# Side-chain swaps in a minibinder against a PilZ domain-containing protein

The target was a PilZ domain-containing protein from Desulfovibrionaceae.

Target sequence: MDFNIQLPDDEERLRKAFRTKVPGLTARFPGLNLVLDVADLSATGLAVLDKSGRFIEKETHEVELLIKDRLFLGGATAMCMRVHDNGVVGLNFVDLDRQRQIKLDKLVLEVQKRLIALRKKKREQG

Starting binder sequence: PSEKEIKKELKKIFKELRKEFLKQFKKKGVSEDIVDMFEFYYEELMSQTAYEPPSELLNEGIILFTLFAKKI

Computed backbone of the complex, before any changes:
């Protein structure tokens, strides 16, 4: 069977593979009545800092992403993939629609570009 | 070997690869913009060692070093 597969470019592979710290990013889980700091974000998921112990692997939750308390991404679904002993919880987005995926991809790319530019500026000053 | 021990070995390998890639970037005159990109993603890889299992770290390391090998 012959498939017409478009491979992602190098930048897309990096963006999808790597998690990025986004300043001021929080995650709200309305079903759990939790608002948590996001440790990192990627195109496919997030890690949050949780001490409540309410996350269970393979369970899904509604999640909203906020940047500096302003709604960025509404009403997405994320599955808990891992609960670490240190309180870090890893979640993957499930069935994210195209418009939300595009918005997330753009945020991650923009933040990565800004952080790379900041590294360059810091190198030029030091 | 334990997950902790495997991560320790992966971190050692990544550090050695970083040294070699930086040497090759300098030798080949790779632009500073590409070096800055490499260092950014390397730093993200190393920060993820606190959270990720060895299999995901290995996959991410392969992606990083394979993609930047194309820039040499």
């Amino acid at each position: 069977m012959d498939f017409n597969i478009q491979l992602p470019d190098d930048e897309e592979r990096l963006r999808k593979a790597f998690r990025t710290k986004v300043p001021g990013l929080t995650a709200r889980f309305p079903g759990l009545n939790l608002v948590l700091d996001v440790a990192d974000l990627s195109a496919t998921g997030l890690a949050v800092l949780d001490k409540s112990g309410r996350f269970i692997e393979k369970e899904t939750h509604e999640v909203e992403l906020l940047i500096k308390d302003r709604l960025f991404l509404g009403g997405a679904t994320a599955m808990c993939m891992r609960v670490h002993d240190n309180g870090v919880v890893g979640l993957n987005f499930v069935d994210l629609d195209r418009q939300r995926q595009i918005k997330l991809d753009k945020l991650v790319l923009e933040v990565q570009k800004r952080l790379i530019a900041l590294r360059k500026k810091k190198r030029e000053q030091g | 070997p334990s997950e902790k021990e495997i991560k320790k070995e992966l971190k050692k390998i990544f550090k050695e690869l970083r040294k070699e890639f930086l040497k090759q970037f300098k030798k080949k005159g790779v632009s500073e913009d590409i070096v800055d990109m490499f260092e950014f993603y390397y730093e993200e890889l190393m920060s993820q060692t606190a959270y990720e299992p060895p299999s995901e770290l290995l996959n991410e390391g392969i992606i990083l070093f394979t993609l930047f090998a194309k820039k040499i």

All structures and effects on binding described here were computed, so they are plausible estimates rather than measurements.

## 1. Leucine 67 to tyrosine

Leu67, in the binder's third helix, lay against the target's Asp10, Arg13 and Leu14. With tyrosine there, computed binding went up sharply, and the mutant became the incumbent, the design to build on and beat.

Tyr67 kept Asp10 and Leu14 and exchanged Arg13 for Glu11. Elsewhere, binder Met37 moved from target Ile116 to Glu11, while binder Tyr41 and Ile63 gained target Arg15 and Leu14, respectively. A ring with a polar tip probably suited this mixture of hydrocarbon and acid, though the surrounding adjustments may have contributed.

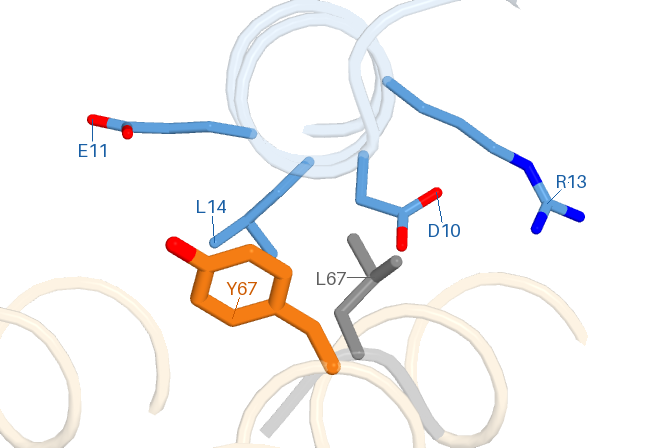
Leucine 67 (old side chain, gray) to tyrosine (new, orange), with target Asp10, Glu11, Arg13 and Leu14 in blue. The close-ups each come from a single predicted structure, whose polar contacts are dashed; the text goes by what most predictions agree on, which may be fewer bonds.

## 2. Leucine 45 to methionine

In the binder's second helix, Leu45 rested on the target's Phe18. The methionine mutant was a poorer predicted binder, so leucine stayed.

Met45 still reached Phe18, and binder Gln48 gained a hydrogen bond to the backbone of target Arg19. However, binder Ile63 lost target Arg13, and binder Leu64 lost Phe18. The flexible, unbranched chain may have supported the neighboring packing less well.

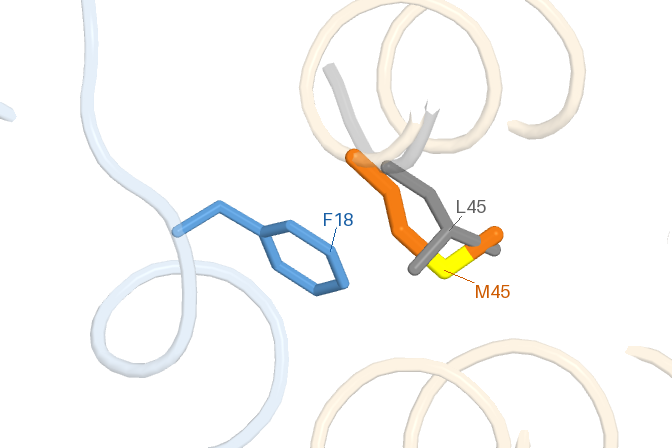
Leucine 45 to methionine, beside target Phe18.

## 3. Tyrosine 67 to lysine

The incumbent's Tyr67 covered target Asp10, Glu11 and Leu14. Lysine was predicted to diminish binding greatly and was discarded.

The mutant could not be placed reliably on the target, leaving its contacts unknown. Despite the nearby acids, a positive charge was apparently no substitute for the packing surface of a ring.

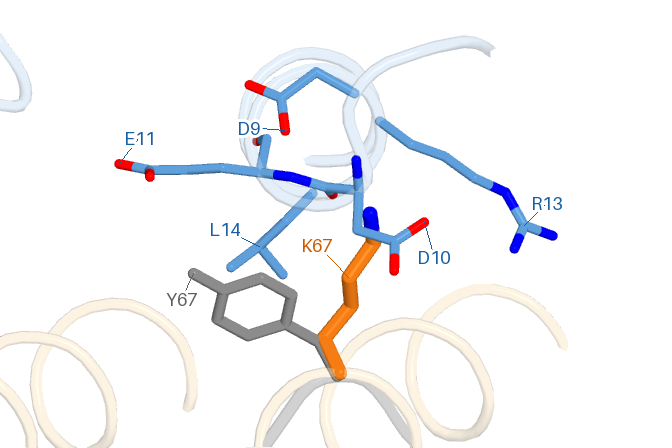
Tyrosine 67 to lysine, overlaid on the incumbent's pose, with target Asp10, Glu11, Arg13 and Leu14.

## 4. Glutamate 60 to leucine

Glu60, in the binder's third helix, leaned on target Phe18. The leucine mutant was expected to be a stronger binder and took over as the incumbent.

Leu60 retained Phe18 and added the adjacent Ala17. Glutamate had formed no salt bridge with the target, and this nonpolar patch probably preferred a compact hydrocarbon to a charge.

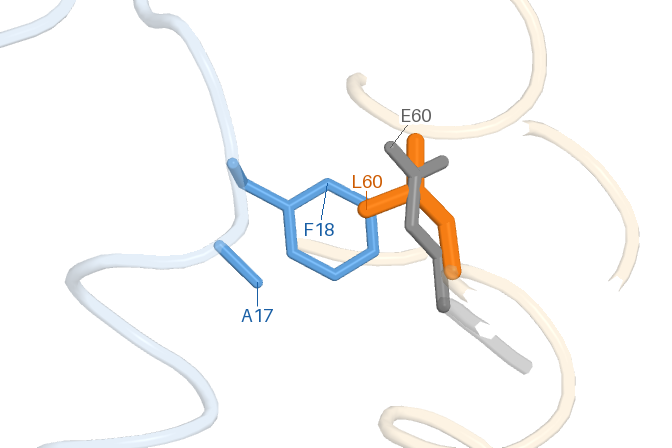
Glutamate 60 to leucine, with target Ala17 and Phe18.

## 5. Glutamine 48 to tryptophan

From the second helix, binder Gln48 only grazed the target's Phe18, Arg19 and Asp40. Computed binding went down with tryptophan, and the swap was dropped.

Trp48 made fuller contact with Phe18 and Arg19, so the contacts alone did not explain the decline.

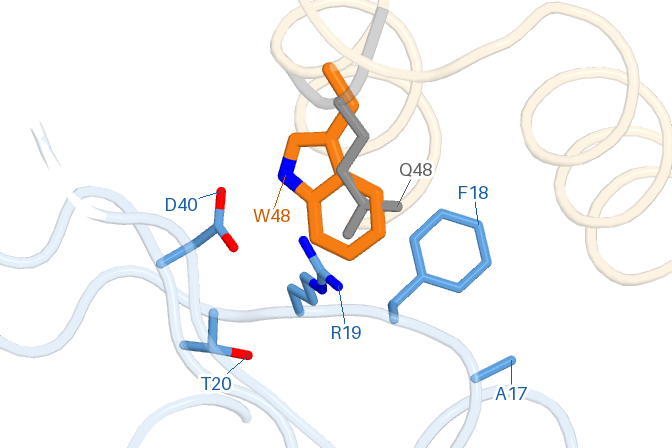
Glutamine 48 to tryptophan, near target Phe18, Arg19 and Asp40.

## 6. Leucine 45 to phenylalanine

This swap put an aromatic ring where binder Leu45 met target Phe18. It gave a poorer predicted binder, and the incumbent stood.

Phe45 also touched Phe18, but the neighboring binder Glu44 no longer did. As with methionine, the replacement seemed to preserve the direct contact while unsettling those around it.

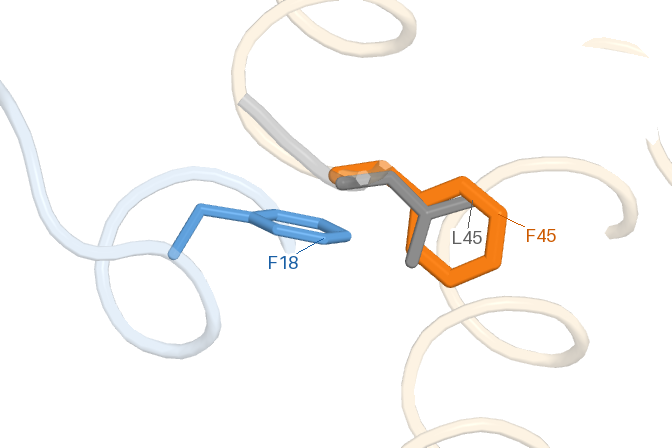
Leucine 45 to phenylalanine, beside target Phe18.

## 7. Glutamate 32 to aspartate

Glu32, in the binder's second helix, lay along target Arg123 and formed a salt bridge with it. Aspartate left computed binding about the same and was not adopted.

Asp32 preserved both interactions. The long, flexible arginine could presumably accommodate an acid one carbon shorter.

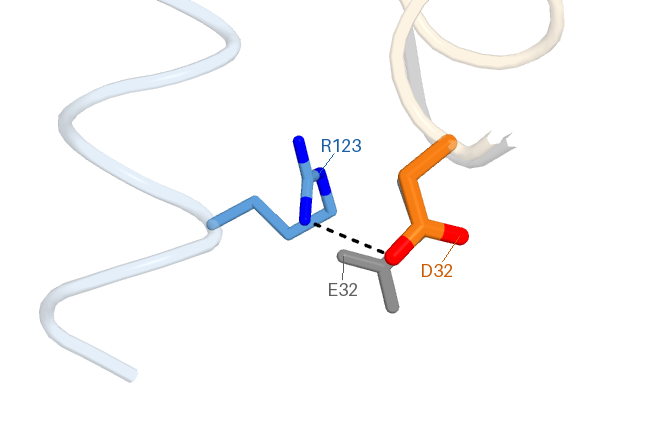
Glutamate 32 to aspartate, with target Arg123.

## 8. Tyrosine 41 to isoleucine

The binder's Tyr41, in the second helix, sat among target Leu14, Arg15, Phe18 and Gln112, hydrogen bonding to the last. The isoleucine mutant was expected to be a far weaker binder and was set aside.

Ile41 reached only Leu14 and Phe18. The short, branched side chain probably could not span the site to Arg15 and Gln112, although this swap could not separate the lost packing from the lost hydrogen bond.

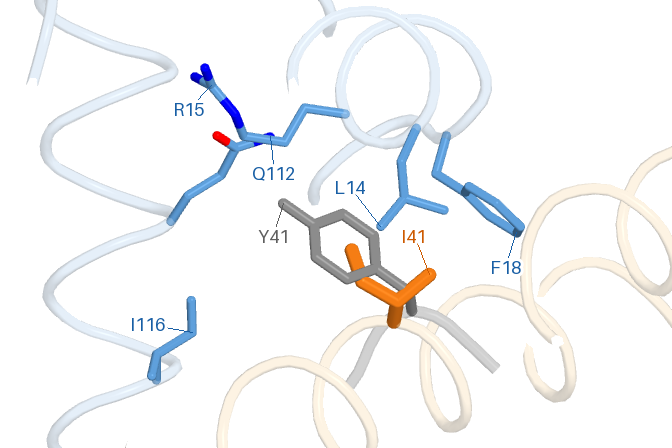
Tyrosine 41 to isoleucine, among target Leu14, Arg15, Phe18 and Gln112.

## 9. Glutamate 52 to serine

Glu52, in a binder loop, formed a salt bridge with target Arg19. Predicted binding was essentially unchanged by serine, and the incumbent remained.

Ser52 had no lasting contact with the target. The bridge apparently contributed little, as is common for ion pairs that compete with water.

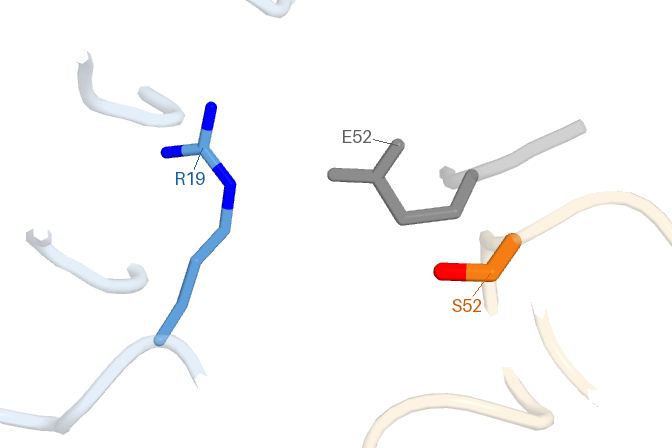
Glutamate 52 to serine, with target Arg19.

## 10. Isoleucine 63 to tryptophan

In the third helix, binder Ile63 touched target Arg13 and Leu14. Computed binding fell steeply with tryptophan, so isoleucine was retained.

Trp63 kept Arg13 but lost Leu14. The bulky indole may have been unable to settle against the target helix, sacrificing a hydrophobic contact.

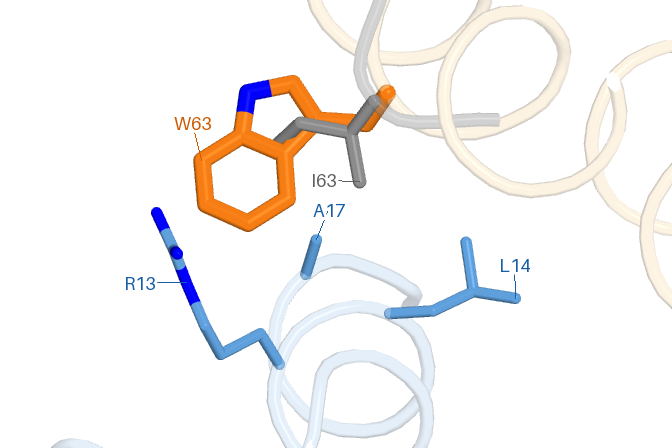
Isoleucine 63 to tryptophan, with target Arg13, Leu14 and Ala17.

## 11. Serine 55 to glutamate

Ser55, early in the binder's third helix, had no consistent partner on the target. The glutamate mutant was a comparable predicted binder and was not carried forward.

Glu55 found no partner either. Binder Tyr51 lost a hydrogen bond to target Asp40, apparently at little cost.

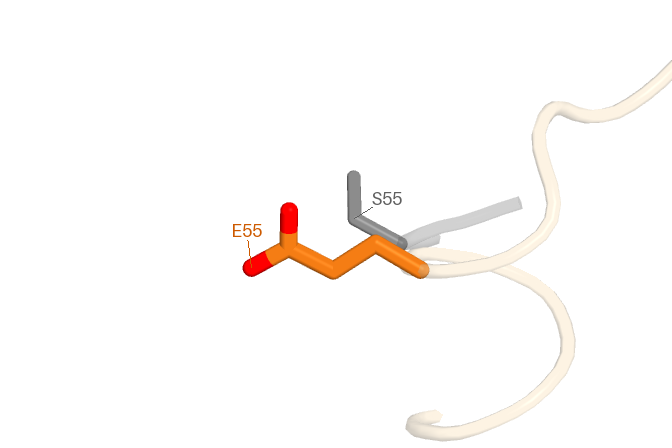
Serine 55 to glutamate, with no target residue close enough to draw.

## 12. Leucine 64 to valine

Binder Leu64, also in the third helix, pressed against target Phe18. Shortening it to valine was predicted to diminish binding, and leucine stayed.

Val64 touched both Leu14 and Phe18, but binder Tyr41 lost its packing against target Gln112. The smaller residue may have shifted the fit between the helices at a neighbor's expense.

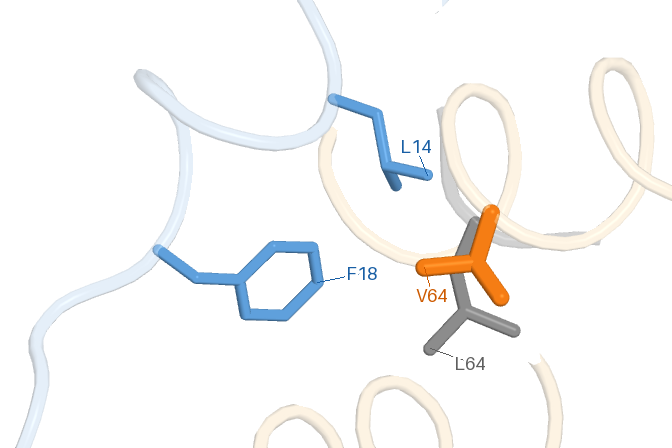
Leucine 64 to valine, with target Leu14 and Phe18.

## 13. Tyrosine 51 to arginine

The binder's loop residue Tyr51 lay across target Asp40, Ala47, His84 and Val88, with a hydrogen bond to Asp40 and a backbone hydrogen bond to His84. Computed binding held roughly level with arginine, and the incumbent was kept.

Arg51 preserved the backbone bond and the Val88 contact and formed a salt bridge with Asp40. The ion pair plausibly offset the reduced packing.

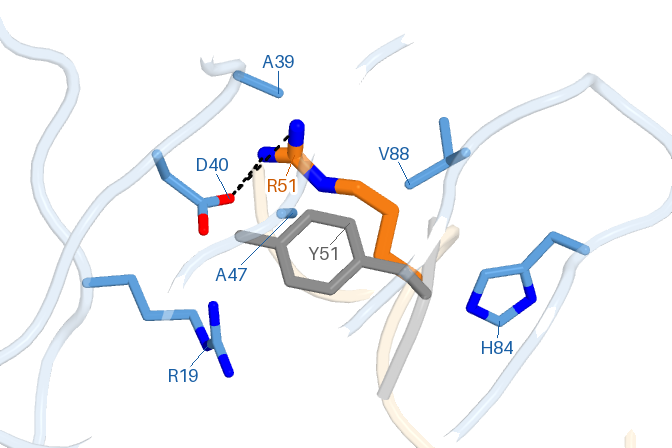
Tyrosine 51 to arginine, near target Asp40, Ala47, His84 and Val88.

## 14. Tyrosine 41 to phenylalanine

This swap removed only the hydroxyl of binder Tyr41, which contacted target Leu14, Arg15, Phe18 and Gln112 and hydrogen bonded to that glutamine. The mutant was a better predicted binder and became the incumbent.

Phe41 kept all the packing without the hydrogen bond. Taken with the isoleucine mutant, this suggested that the ring was what mattered. The hydroxyl may have cost more to remove from water than its bond repaid.

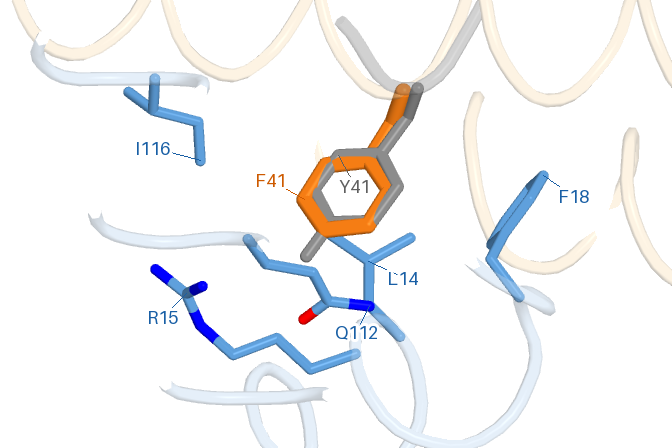
Tyrosine 41 to phenylalanine, among target Leu14, Arg15, Phe18 and Gln112.

## 15. Methionine 37 to glutamate

Met37, in the binder's second helix, rested against target Glu11. Glutamate was predicted to diminish binding severely and was rejected.

Glu37 formed a salt bridge with target Arg15 but brought its negative charge close to Glu11. That repulsion, together with the loss of methionine's packing, probably outweighed the new bridge.

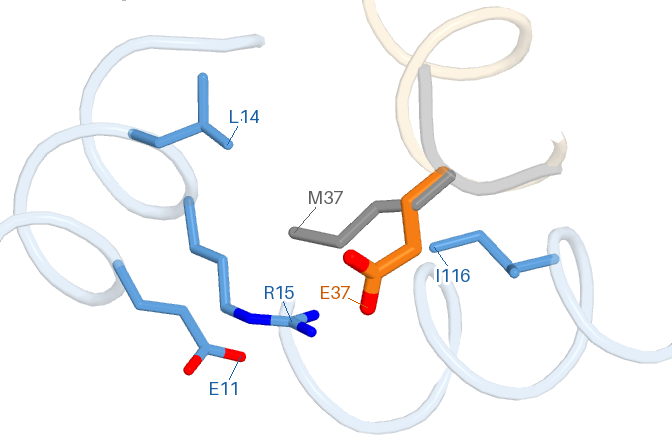
Methionine 37 to glutamate, with target Glu11, Leu14, Arg15 and Ile116.

## 16. Leucine 60 to phenylalanine

The incumbent's Leu60 touched target Ala17 and Phe18. With phenylalanine there, the mutant was expected to be a much weaker binder, and leucine remained.

Phe60 contacted only Phe18, as glutamate had. Being hydrophobic was evidently not enough, and the rigid ring probably fitted this patch less well than leucine's branched tip.

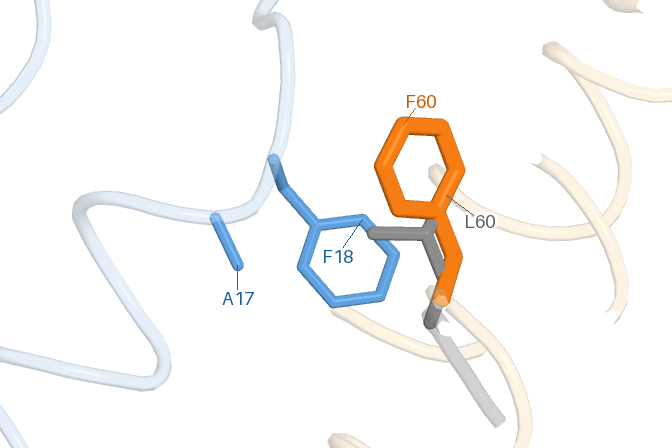
Leucine 60 to phenylalanine, with target Ala17 and Phe18.

## 17. Leucine 45 to tyrosine

Binder Leu45 still lay against target Phe18. Tyrosine made a far poorer predicted binder and was not kept.

No dependable bound arrangement emerged, so contacts could not supply a reason. Since methionine and phenylalanine had also fallen short, the site probably favored leucine's size and shape, with the hydroxyl perhaps an added burden.

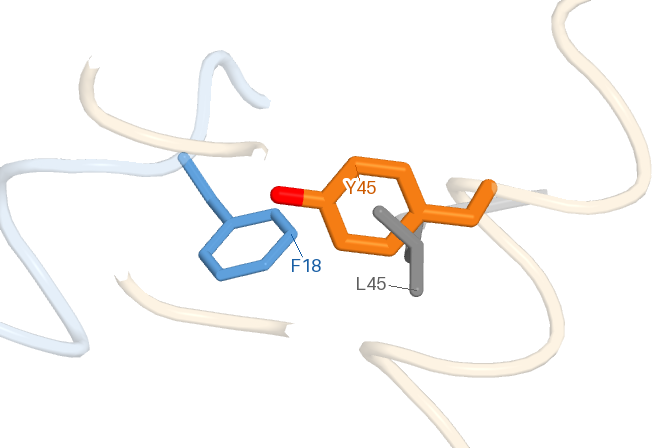
Leucine 45 to tyrosine, overlaid on the incumbent's pose, beside target Phe18.

## The best design

The best of the series was mutant 14, which combined leucine 67 to tyrosine, glutamate 60 to leucine and tyrosine 41 to phenylalanine. It was a far better predicted binder than the starting design, and its interface was modelled with confidence.

Final binder sequence: PSEKEIKKELKKIFKELRKEFLKQFKKKGVSEDIVDMFEFFYEELMSQTAYEPPSELLNLGIILFTYFAKKI

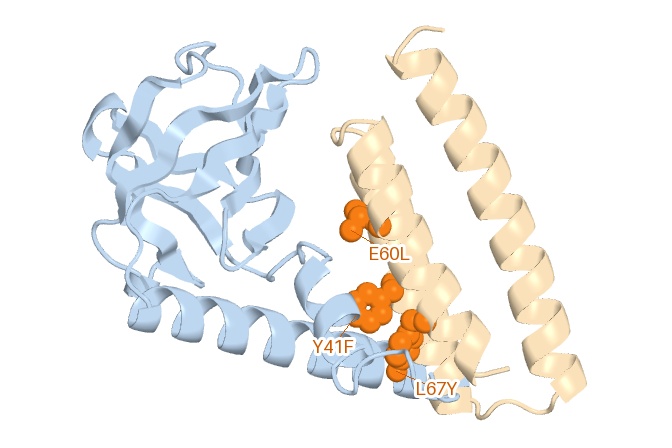
The final complex, with the target pale blue, the binder pale orange and the side chains that differ from the start as orange spheres.

## What this target wants from a binder

The predictions favored a closely fitted hydrophobic cluster around the target's Leu14 and Phe18. On the binder, this meant an aromatic ring at 41, preferably phenylalanine, and tyrosine at 67, where Leu14 adjoined the target's acids. Branched aliphatic residues completed the cluster: leucine at 45, 60 and 64, and isoleucine at 63. Beside target Glu11, neutral methionine at 37 was much preferred to an acid.

Around this core, binder acids at 32, 33, 36 and 43 paired with the target's Arg119, Lys120 and Arg123, while binder Phe40 covered target Gln112, Leu115 and Ile116. Of these positions only 32 was varied, and either acid served. Binder positions 51, 52 and 55 also tolerated the swaps tried.

The predictions disfavored aromatic bulk at binder positions 45, 48, 60 and 63, methionine at 45, smaller side chains at 41 and 64, lysine at 67 and glutamate at 37. An added contact or salt bridge did not by itself raise computed binding, which seemed to depend more on how well each side chain fitted among its neighbors.